# Shaping a nanobody against a Kocuria acetyltransferase

The target, an acetyltransferase from Kocuria: MSTDDTAASTSQGLSVPRLTDGALTLRELTPADAEALTANCQDPVAVRWTTVPEPYGVESALWYIREYVPGALKARSAINWAAEDPQGRFLGTIELCRLRAGAADIGLNFGPHARGTGSAEAACRLVIEHAFGTMGLTHLHWLAFDGNWASRKLAWKLGFSTPVLVRGYMEQRGQLRDTWIATLTDADDRSPSEPWGGPAPA

The starting nanobody: QVQLVESGGGLVQAGGSLRLSCAASGFIDYFDIMYWYRQAPGKEREWVAAISGATDWTEYADSVKGRFTISRDNAKNTVYLQMNSLKPEDTAVYYCYVLSRTEYWGQGTQVTVSA

Folding the sequences together gives this model.
Amino acid sequence: MSTDDTAASTSQGLSVPRLTDGALTLRELTPADAEALTANCQDPVAVRWTTVPEPYGVESALWYIREYVPGALKARSAINWAAEDPQGRFLGTIELCRLRAGAADIGLNFGPHARGTGSAEAACRLVIEHAFGTMGLTHLHWLAFDGNWASRKLAWKLGFSTPVLVRGYMEQRGQLRDTWIATLTDADDRSPSEPWGGPAPA
Amino acid sequence: QVQLVESGGGLVQAGGSLRLSCAASGFIDYFDIMYWYRQAPGKEREWVAAISGATDWTEYADSVKGRFTISRDNAKNTVYLQMNSLKPEDTAVYYCYVLSRTEYWGQGTQVTVSA
Repeated sequence: MSTDDTAASTSQGLSVPRLTDGALTLRELTPADAEALTANCQDPVAVRWTTVPEPYGVESALWYIREYVPGALKARSAINWAAEDPQGRFLGTIELCRLRAGAADIGLNFGPHARGTGSAEAACRLVIEHAFGTMGLTHLHWLAFDGNWASRKLAWKLGFSTPVLVRGYMEQRGQLRDTWIATLTDADDRSPSEPWGGPAPA
Repeated sequence: QVQLVESGGGLVQAGGSLRLSCAASGFIDYFDIMYWYRQAPGKEREWVAAISGATDWTEYADSVKGRFTISRDNAKNTVYLQMNSLKPEDTAVYYCYVLSRTEYWGQGTQVTVSA
């Protein structure tokens, strides 16, 4: 198995590259992002459809930025980016997590300001290209709670497989949730492989 | 509800050994890092050893390298700290800490090393 180690120490962990398509920028999270991250994690959509803690305050965001993100990089288990628009406005976060054996899960949490702008799709495309190109991963997994059709439609646009439902797969604040799981491989197209089979546009 | 339960603490003479265990209960299916921390009287809490949930990476504080070994048993959802060649300076409450998207702390277990 190849190591992801770089320098002589081999204990340095992962680094966070800046990724951009000329409009959207993905960069390291900093404590200056804490207020905006807090607002995104308090949004009812985020509370309903993700595993954010509840209640969520700025201290939660500061812990995430100062403790969780660097720890995960050190452990080589996850990479997290802040997404910002051309004016420098924080849009949300996107991550590769559960890094293992050439695979990772991809996840994002974009706030209300990013809805309807295409920025979530653009962010995913940047991360997917980085994952399969520079990082040499071969598999990405997309997970969403059963009923999260917006997330499923995004995965469909990006070329992820038809999801399978795995009952009770993920935990949300003490309760098991049925979970859709889908896969994208480095050999797949980055466009839908089938017609949209979910609800009409919300 | 995730709970972390430490065990294996106690009184031991200098030069002795103890093995601490940290068992998780509830819905914890993955962690990024599990740490052992310790807090001696009048001192700030300090990490002692760390193990990745994702890879084979481990790391130790300089004060315990070569004496302590962290390991895990994924089937039992348990992490261990083998402490050998114990010194009075190792006297502390030892805590299990899971770094995940939400943090979890155990209640701690006392280790006392007599001269």

The site spans a helical stretch of the target from W63 to A75, loop residues including S77 and R98, and a strand carrying E171. All three of the nanobody's binding loops, the CDRs, reach it. Numbering is sequential along each chain, with no antibody scheme applied.

Every structure and binding change here is a computed prediction, not a measurement. Each variant is compared with the baseline, the best design up to that point.

## 1. F27→L

Binder F27, in CDR1, rests against target E171, G174 and L176. Might the F27→L variant be expected to bind more poorly?

Yes, much poorer binding is expected, and the model cannot place the variant reliably. Leucine is also hydrophobic, but may lack the broad, flat face this surface needs.

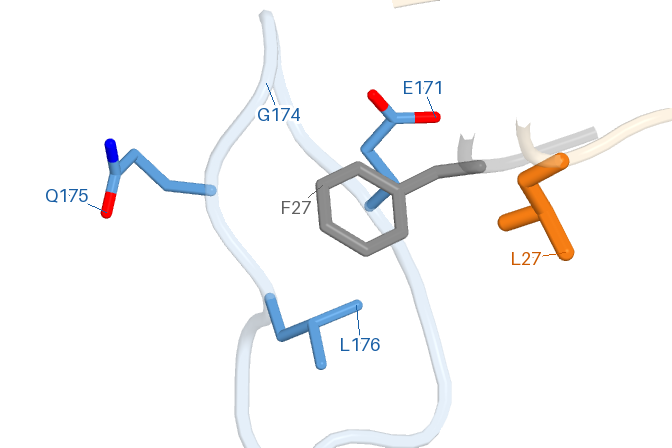
F27→L beside target E171, G174 and L176, with the old side chain gray, the new one orange and the target's residues blue. Each close-up shows one of several predicted models, with close polar atoms joined by dashes; the text counts only contacts that most of the models share.

## 2. E103→L

Binder E103, in CDR3, lies against target W63 and hydrogen-bonds to it. If E103→L were made, would you predict a stronger or weaker binder?

Much weaker, with no dependable model of the complex. Leucine could cover a tryptophan ring, but the result suggests that this position prefers a polar or charged side chain.

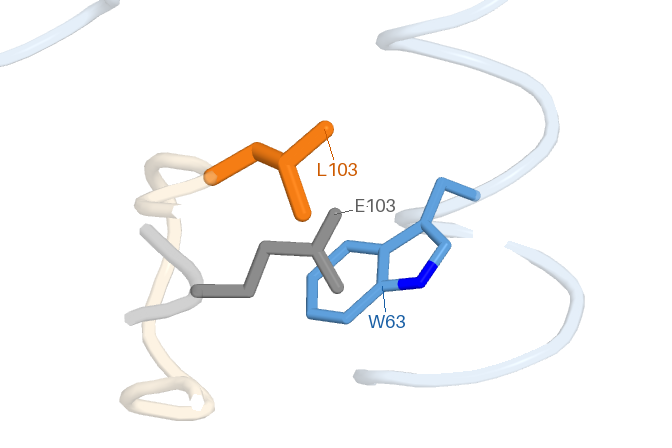
E103→L next to target W63.

## 3. L99→N

Binder L99, in CDR3, sits against target W63, Y68 and G71. If L99→N went into the binder, would the modelled complex be more or less stable?

Far less stable, and its geometry is uncertain. Asparagine is close to leucine in size, but burying its polar amide against this aromatic patch is probably costly.

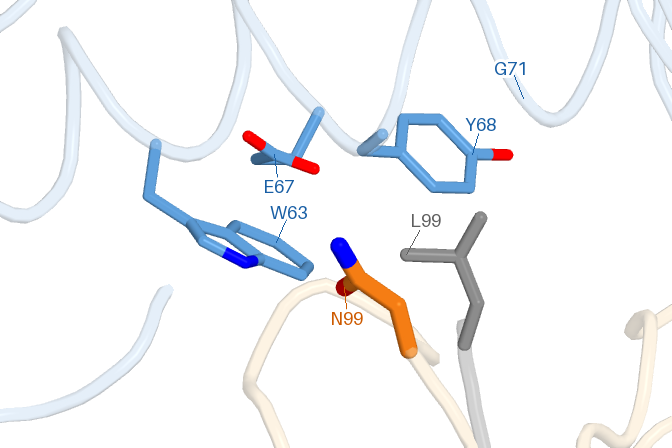
L99→N near target W63, Y68 and G71, with the variant laid onto the earlier design's pose.

## 4. L99→F

Might L99→F, which offers a ring where leucine meets target W63, Y68 and G71, be expected to bind more poorly?

Yes, far more poorly, and no trustworthy binding arrangement emerges. Aromatic rings often pair well, but phenylalanine may be too bulky to fit this close to the helix.

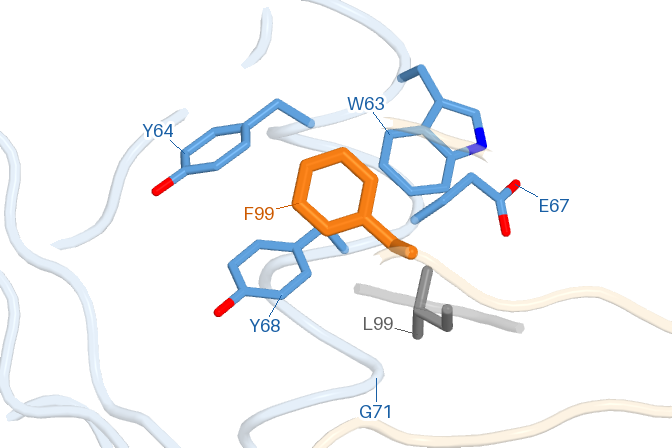
L99→F among target W63, Y64, Y68 and G71.

## 5. S52→Y

Binder S52, in CDR2, hydrogen-bonds to the backbone of target A75. Would you predict S52→Y to give a stronger or weaker binder?

Much stronger, and this variant becomes the baseline. Y52 lies against target S77 and hydrogen-bonds to the backbone of target L99. Binder F31 gains target R98 and R100, and binder I33 gains target S77. Some contacts go: binder F27 with target L176, binder Y30 with target R98, and the packing of binder D32 on target Y68. Tyrosine's reach probably anchors CDR2 on the target's loops and helps CDR1 settle beside it.

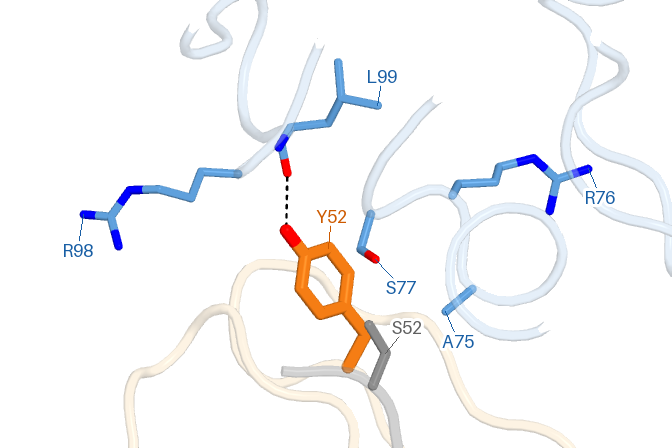
S52→Y near target A75, S77, R98 and L99.

## 6. Y97→T

Binder Y97, in CDR3, only grazes target W63. With Y97→T, would the modelled complex be more or less stable?

Less stable. T97 makes no lasting contact, and its neighbours shift. Binder L99 leaves target W63, and binder E103 loses its hydrogen bond there. Binder I33, S100 and R101 find new contacts with target A72, W63 and Y64, respectively, without making up the difference. The tyrosine may help hold CDR3 in shape.

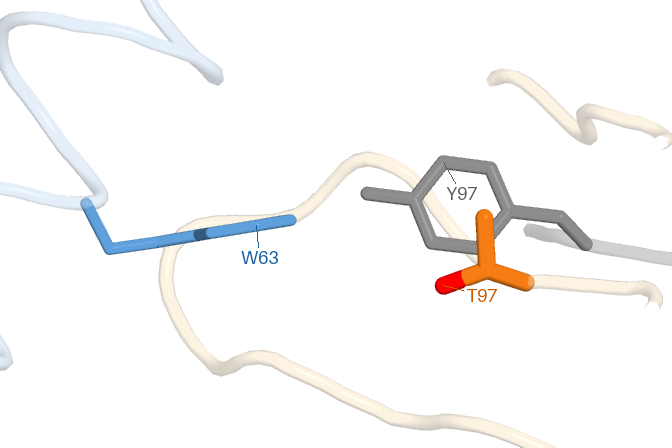
Y97→T beside target W63.

## 7. L99→I

Binder L99 still touches target W63, Y68 and G71. Might L99→I, a swap between isomers, be expected to bind more poorly?

Yes, poorer binding is expected. I99 keeps target W63 and Y68 but not G71, while binder R101 gives up a salt bridge to target E95 and meets target T51. Isoleucine branches next to the backbone, which may be awkward in a tight space.

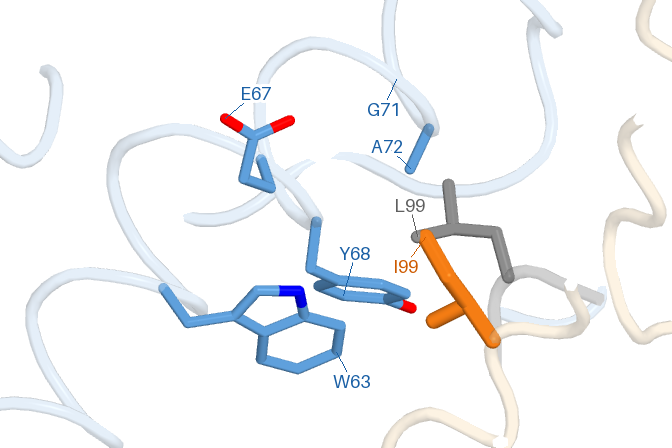
L99→I near target W63, Y68, G71 and A72.

## 8. Y52→N

Binder Y52 rests on target S77 and bonds to the backbone of target L99. Would you predict Y52→N to make a stronger or weaker binder?

Much weaker. N52 hydrogen-bonds to the backbone of target A75, as the original serine did. A short polar side chain apparently cannot replace tyrosine's ring and reach.

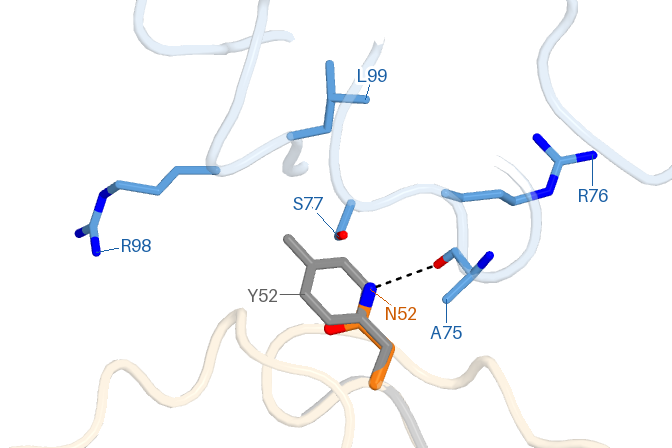
Y52→N near target A75, S77 and L99.

## 9. Y35→H

Binder Y35, at the end of CDR1, just brushes target G71. If Y35→H went in, would the modelled complex be more or less stable?

Less stable. H35 has no consistent contact with the target. Losing so light a touch explains little, though the larger ring may also support the neighbouring binder loops.

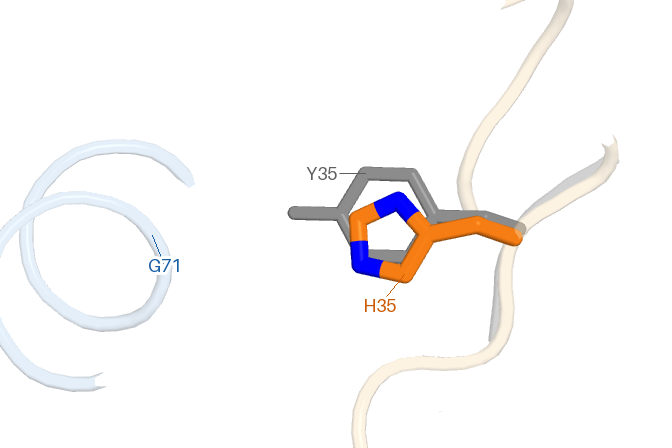
Y35→H beside target G71.

## 10. F31→Y

Binder F31, in CDR1, lies against target R98 and R100. Might F31→Y, which adds a hydroxyl, be expected to bind more poorly?

Yes, much more poorly. Yet Y31 keeps both arginines and adds a hydrogen bond to target R100, while binder F27 regains target L176. The contacts do not explain the drop, a reminder that an extra hydrogen bond need not improve a design.

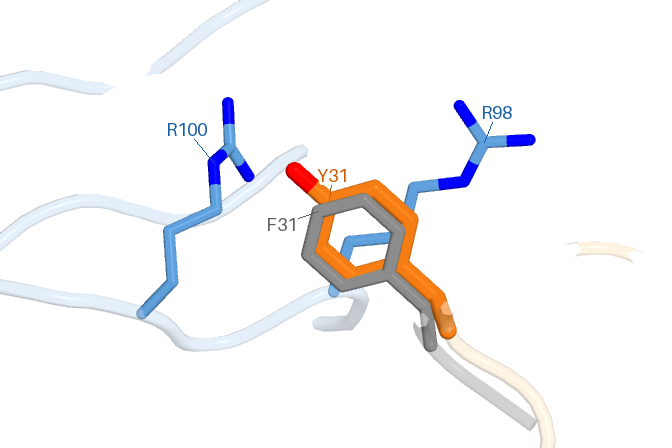
F31→Y with target R98 and R100.

## 11. D29→F

Binder D29, in CDR1, forms a salt bridge with target R98. If D29→F were made, would you predict a stronger or weaker binder?

Much weaker, and the model is unsure where the nanobody sits. Phenylalanine removes the negative charge, which probably helps hold CDR1 against this arginine-bearing loop.

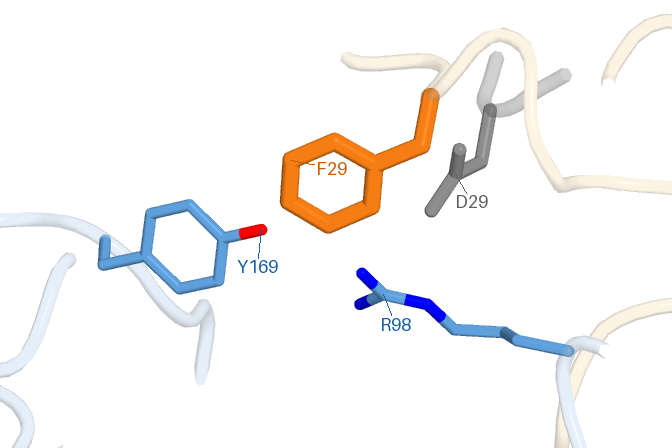
D29→F near target R98 and Y169.

## 12. L99→P

L99→P puts proline where leucine meets target W63, Y68 and G71. Would the modelled complex be more or less stable?

Far less stable, with no reliable placement on the target. Proline is compact, but it restricts the backbone and lacks an amide hydrogen, so it may distort CDR3.

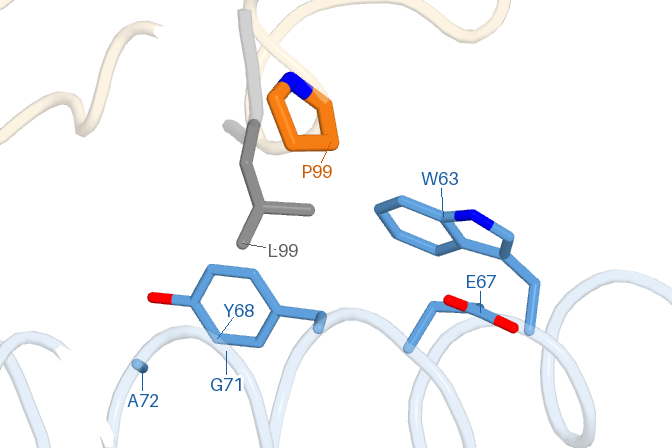
L99→P near target W63, Y68 and G71, with the variant laid onto the earlier design's pose.

## 13. Y52→R

Might Y52→R, replacing the ring that meets target S77 and L99 with a long, charged side chain, be expected to bind more poorly?

Yes, far poorer binding is expected, and the structure of the complex is left in doubt. Arginine has the reach, but its positive charge may be repelled by nearby target R98 and R100.

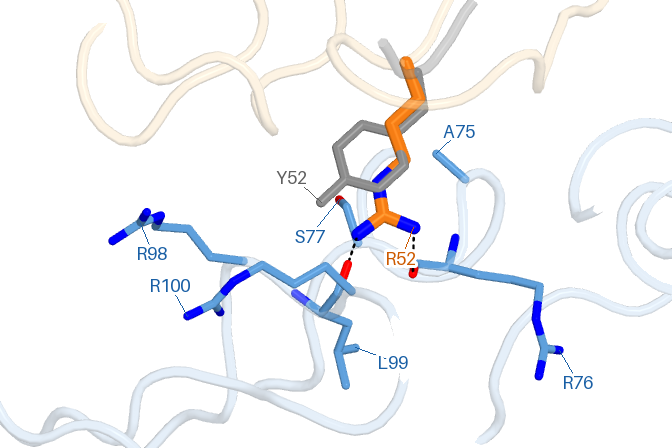
Y52→R among target S77, R98, L99 and R100.

## 14. D29→W

D29→W replaces the aspartate paired with target R98 with the largest aromatic side chain. Would you predict a stronger or weaker binder?

Much weaker. W29 does lie against target R98, but the salt bridge is gone, and binder I33 loses target S77. Together with the phenylalanine variant, this suggests that a ring is a poor substitute for the charge.

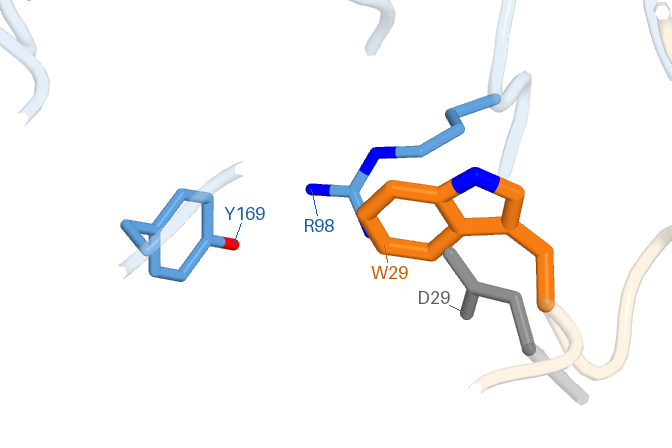
D29→W near target R98 and Y169.

## 15. S100→N

Binder S100, in CDR3, lightly touches target W63 and Y68. With S100→N, would the modelled complex be more or less stable?

Far less stable. N100 makes the same faint contacts, so these offer no explanation. The loop may need a small residue here to keep its shape.

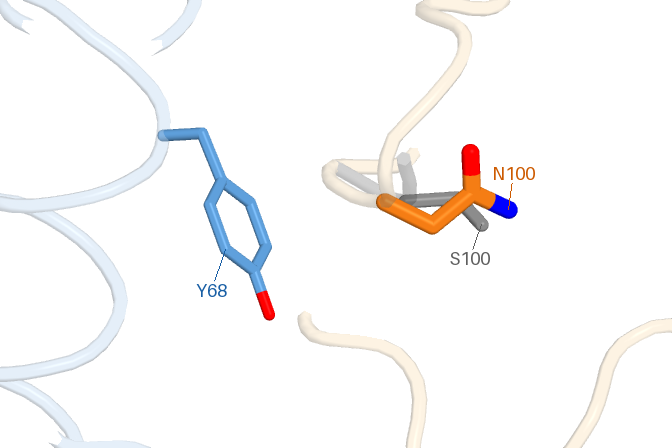
S100→N beside target Y68.

## 16. L99→A

L99→A trims the leucine that touches target W63, Y68 and G71 to a methyl group. Might it be expected to bind more poorly?

No; it is predicted to bind much better, and it becomes the baseline. A99 touches only target W63. Binder Y97 now hydrogen-bonds to that tryptophan, while binder E103 no longer does. Binder R101 leaves target E95, rests on target T51 and bonds to the backbone of target E171. Removing bulk probably lets CDR3 seat better, which fits the poorer results with larger side chains here.

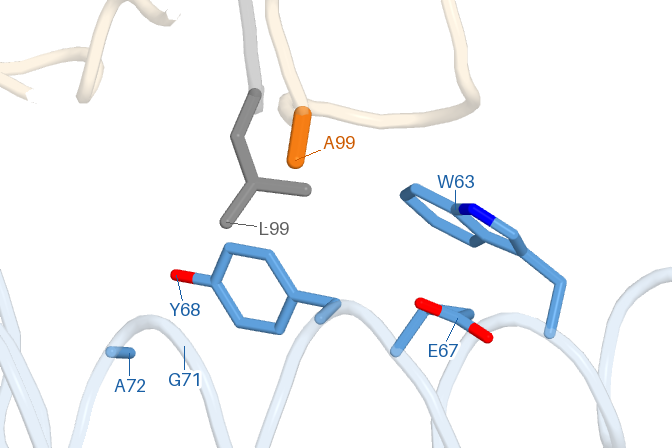
L99→A near target W63, Y68 and G71.

## 17. S100→D

Binder S100 is only in glancing contact with target W63 and Y68. If S100→D were made, would you predict a stronger or weaker binder?

Much weaker. D100 skims target W63 alone, and binder R101 loses its bond to the backbone of target E171. Binder F27 regains target L176 and binder E103 its hydrogen bond to target W63, without compensating. As with asparagine, a side chain larger than serine may disturb the loop.

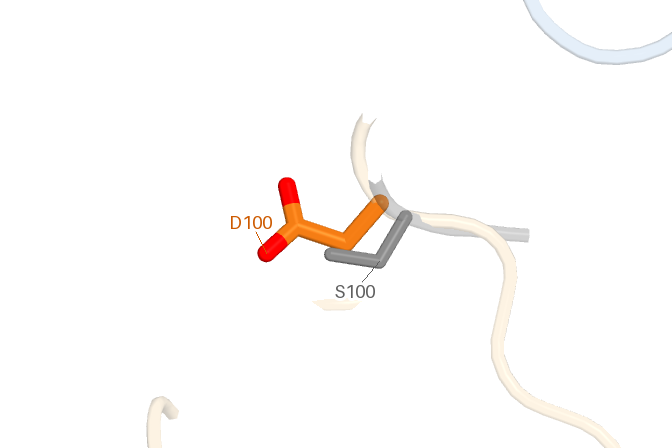
Close-up of S100→D, with no target residue near enough to be drawn.

## What does this target want from a binder?

The best design carries S52→Y and L99→A. Its interface is modelled with confidence, and it is predicted to bind much better than the starting nanobody.

Final sequence: QVQLVESGGGLVQAGGSLRLSCAASGFIDYFDIMYWYRQAPGKEREWVAAIYGATDWTEYADSVKGRFTISRDNAKNTVYLQMNSLKPEDTAVYYCYVASRTEYWGQGTQVTVSA

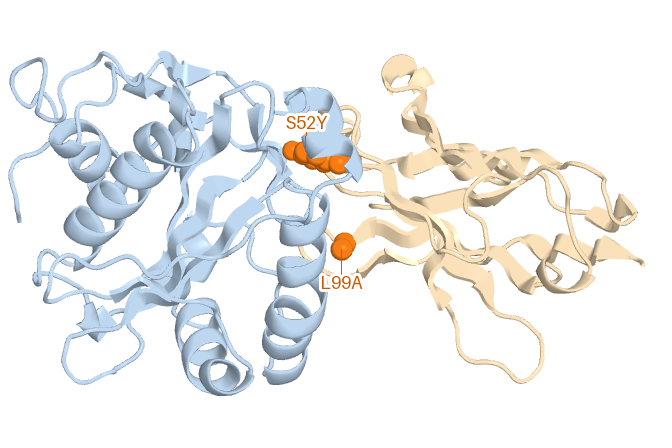
The whole final complex, with the target pale blue, the binder pale orange and the side chains that differ from the start as orange spheres.

In CDR1, the predictions favor phenylalanine at 27 against target E171, an acidic D29 paired with target R98, and phenylalanine at 31 against target R98 and R100. In CDR2, they favor tyrosine at 52, which lies on target S77 and reaches the backbone of target L99. Binder I33, T55 and W57 add packing on target K74, A75, S77 and R100, though no variant tests them.

In CDR3, the predictions favor a small alanine at 99, with binder Y97 and E103 joining it around target W63. Binder R101, also untested, rests on target T51 and forms a salt bridge and a backbone hydrogen bond with target E171.

They weigh against leucine at binder positions 27 and 103, rings at 29, an added hydroxyl at 31, and short polar or positive side chains at 52. They also disfavor bulk, an amide or proline at 99, and asparagine or aspartate at 100. Binder Y35, Y97 and S100 appear worth keeping even where their contact with the target looks slight.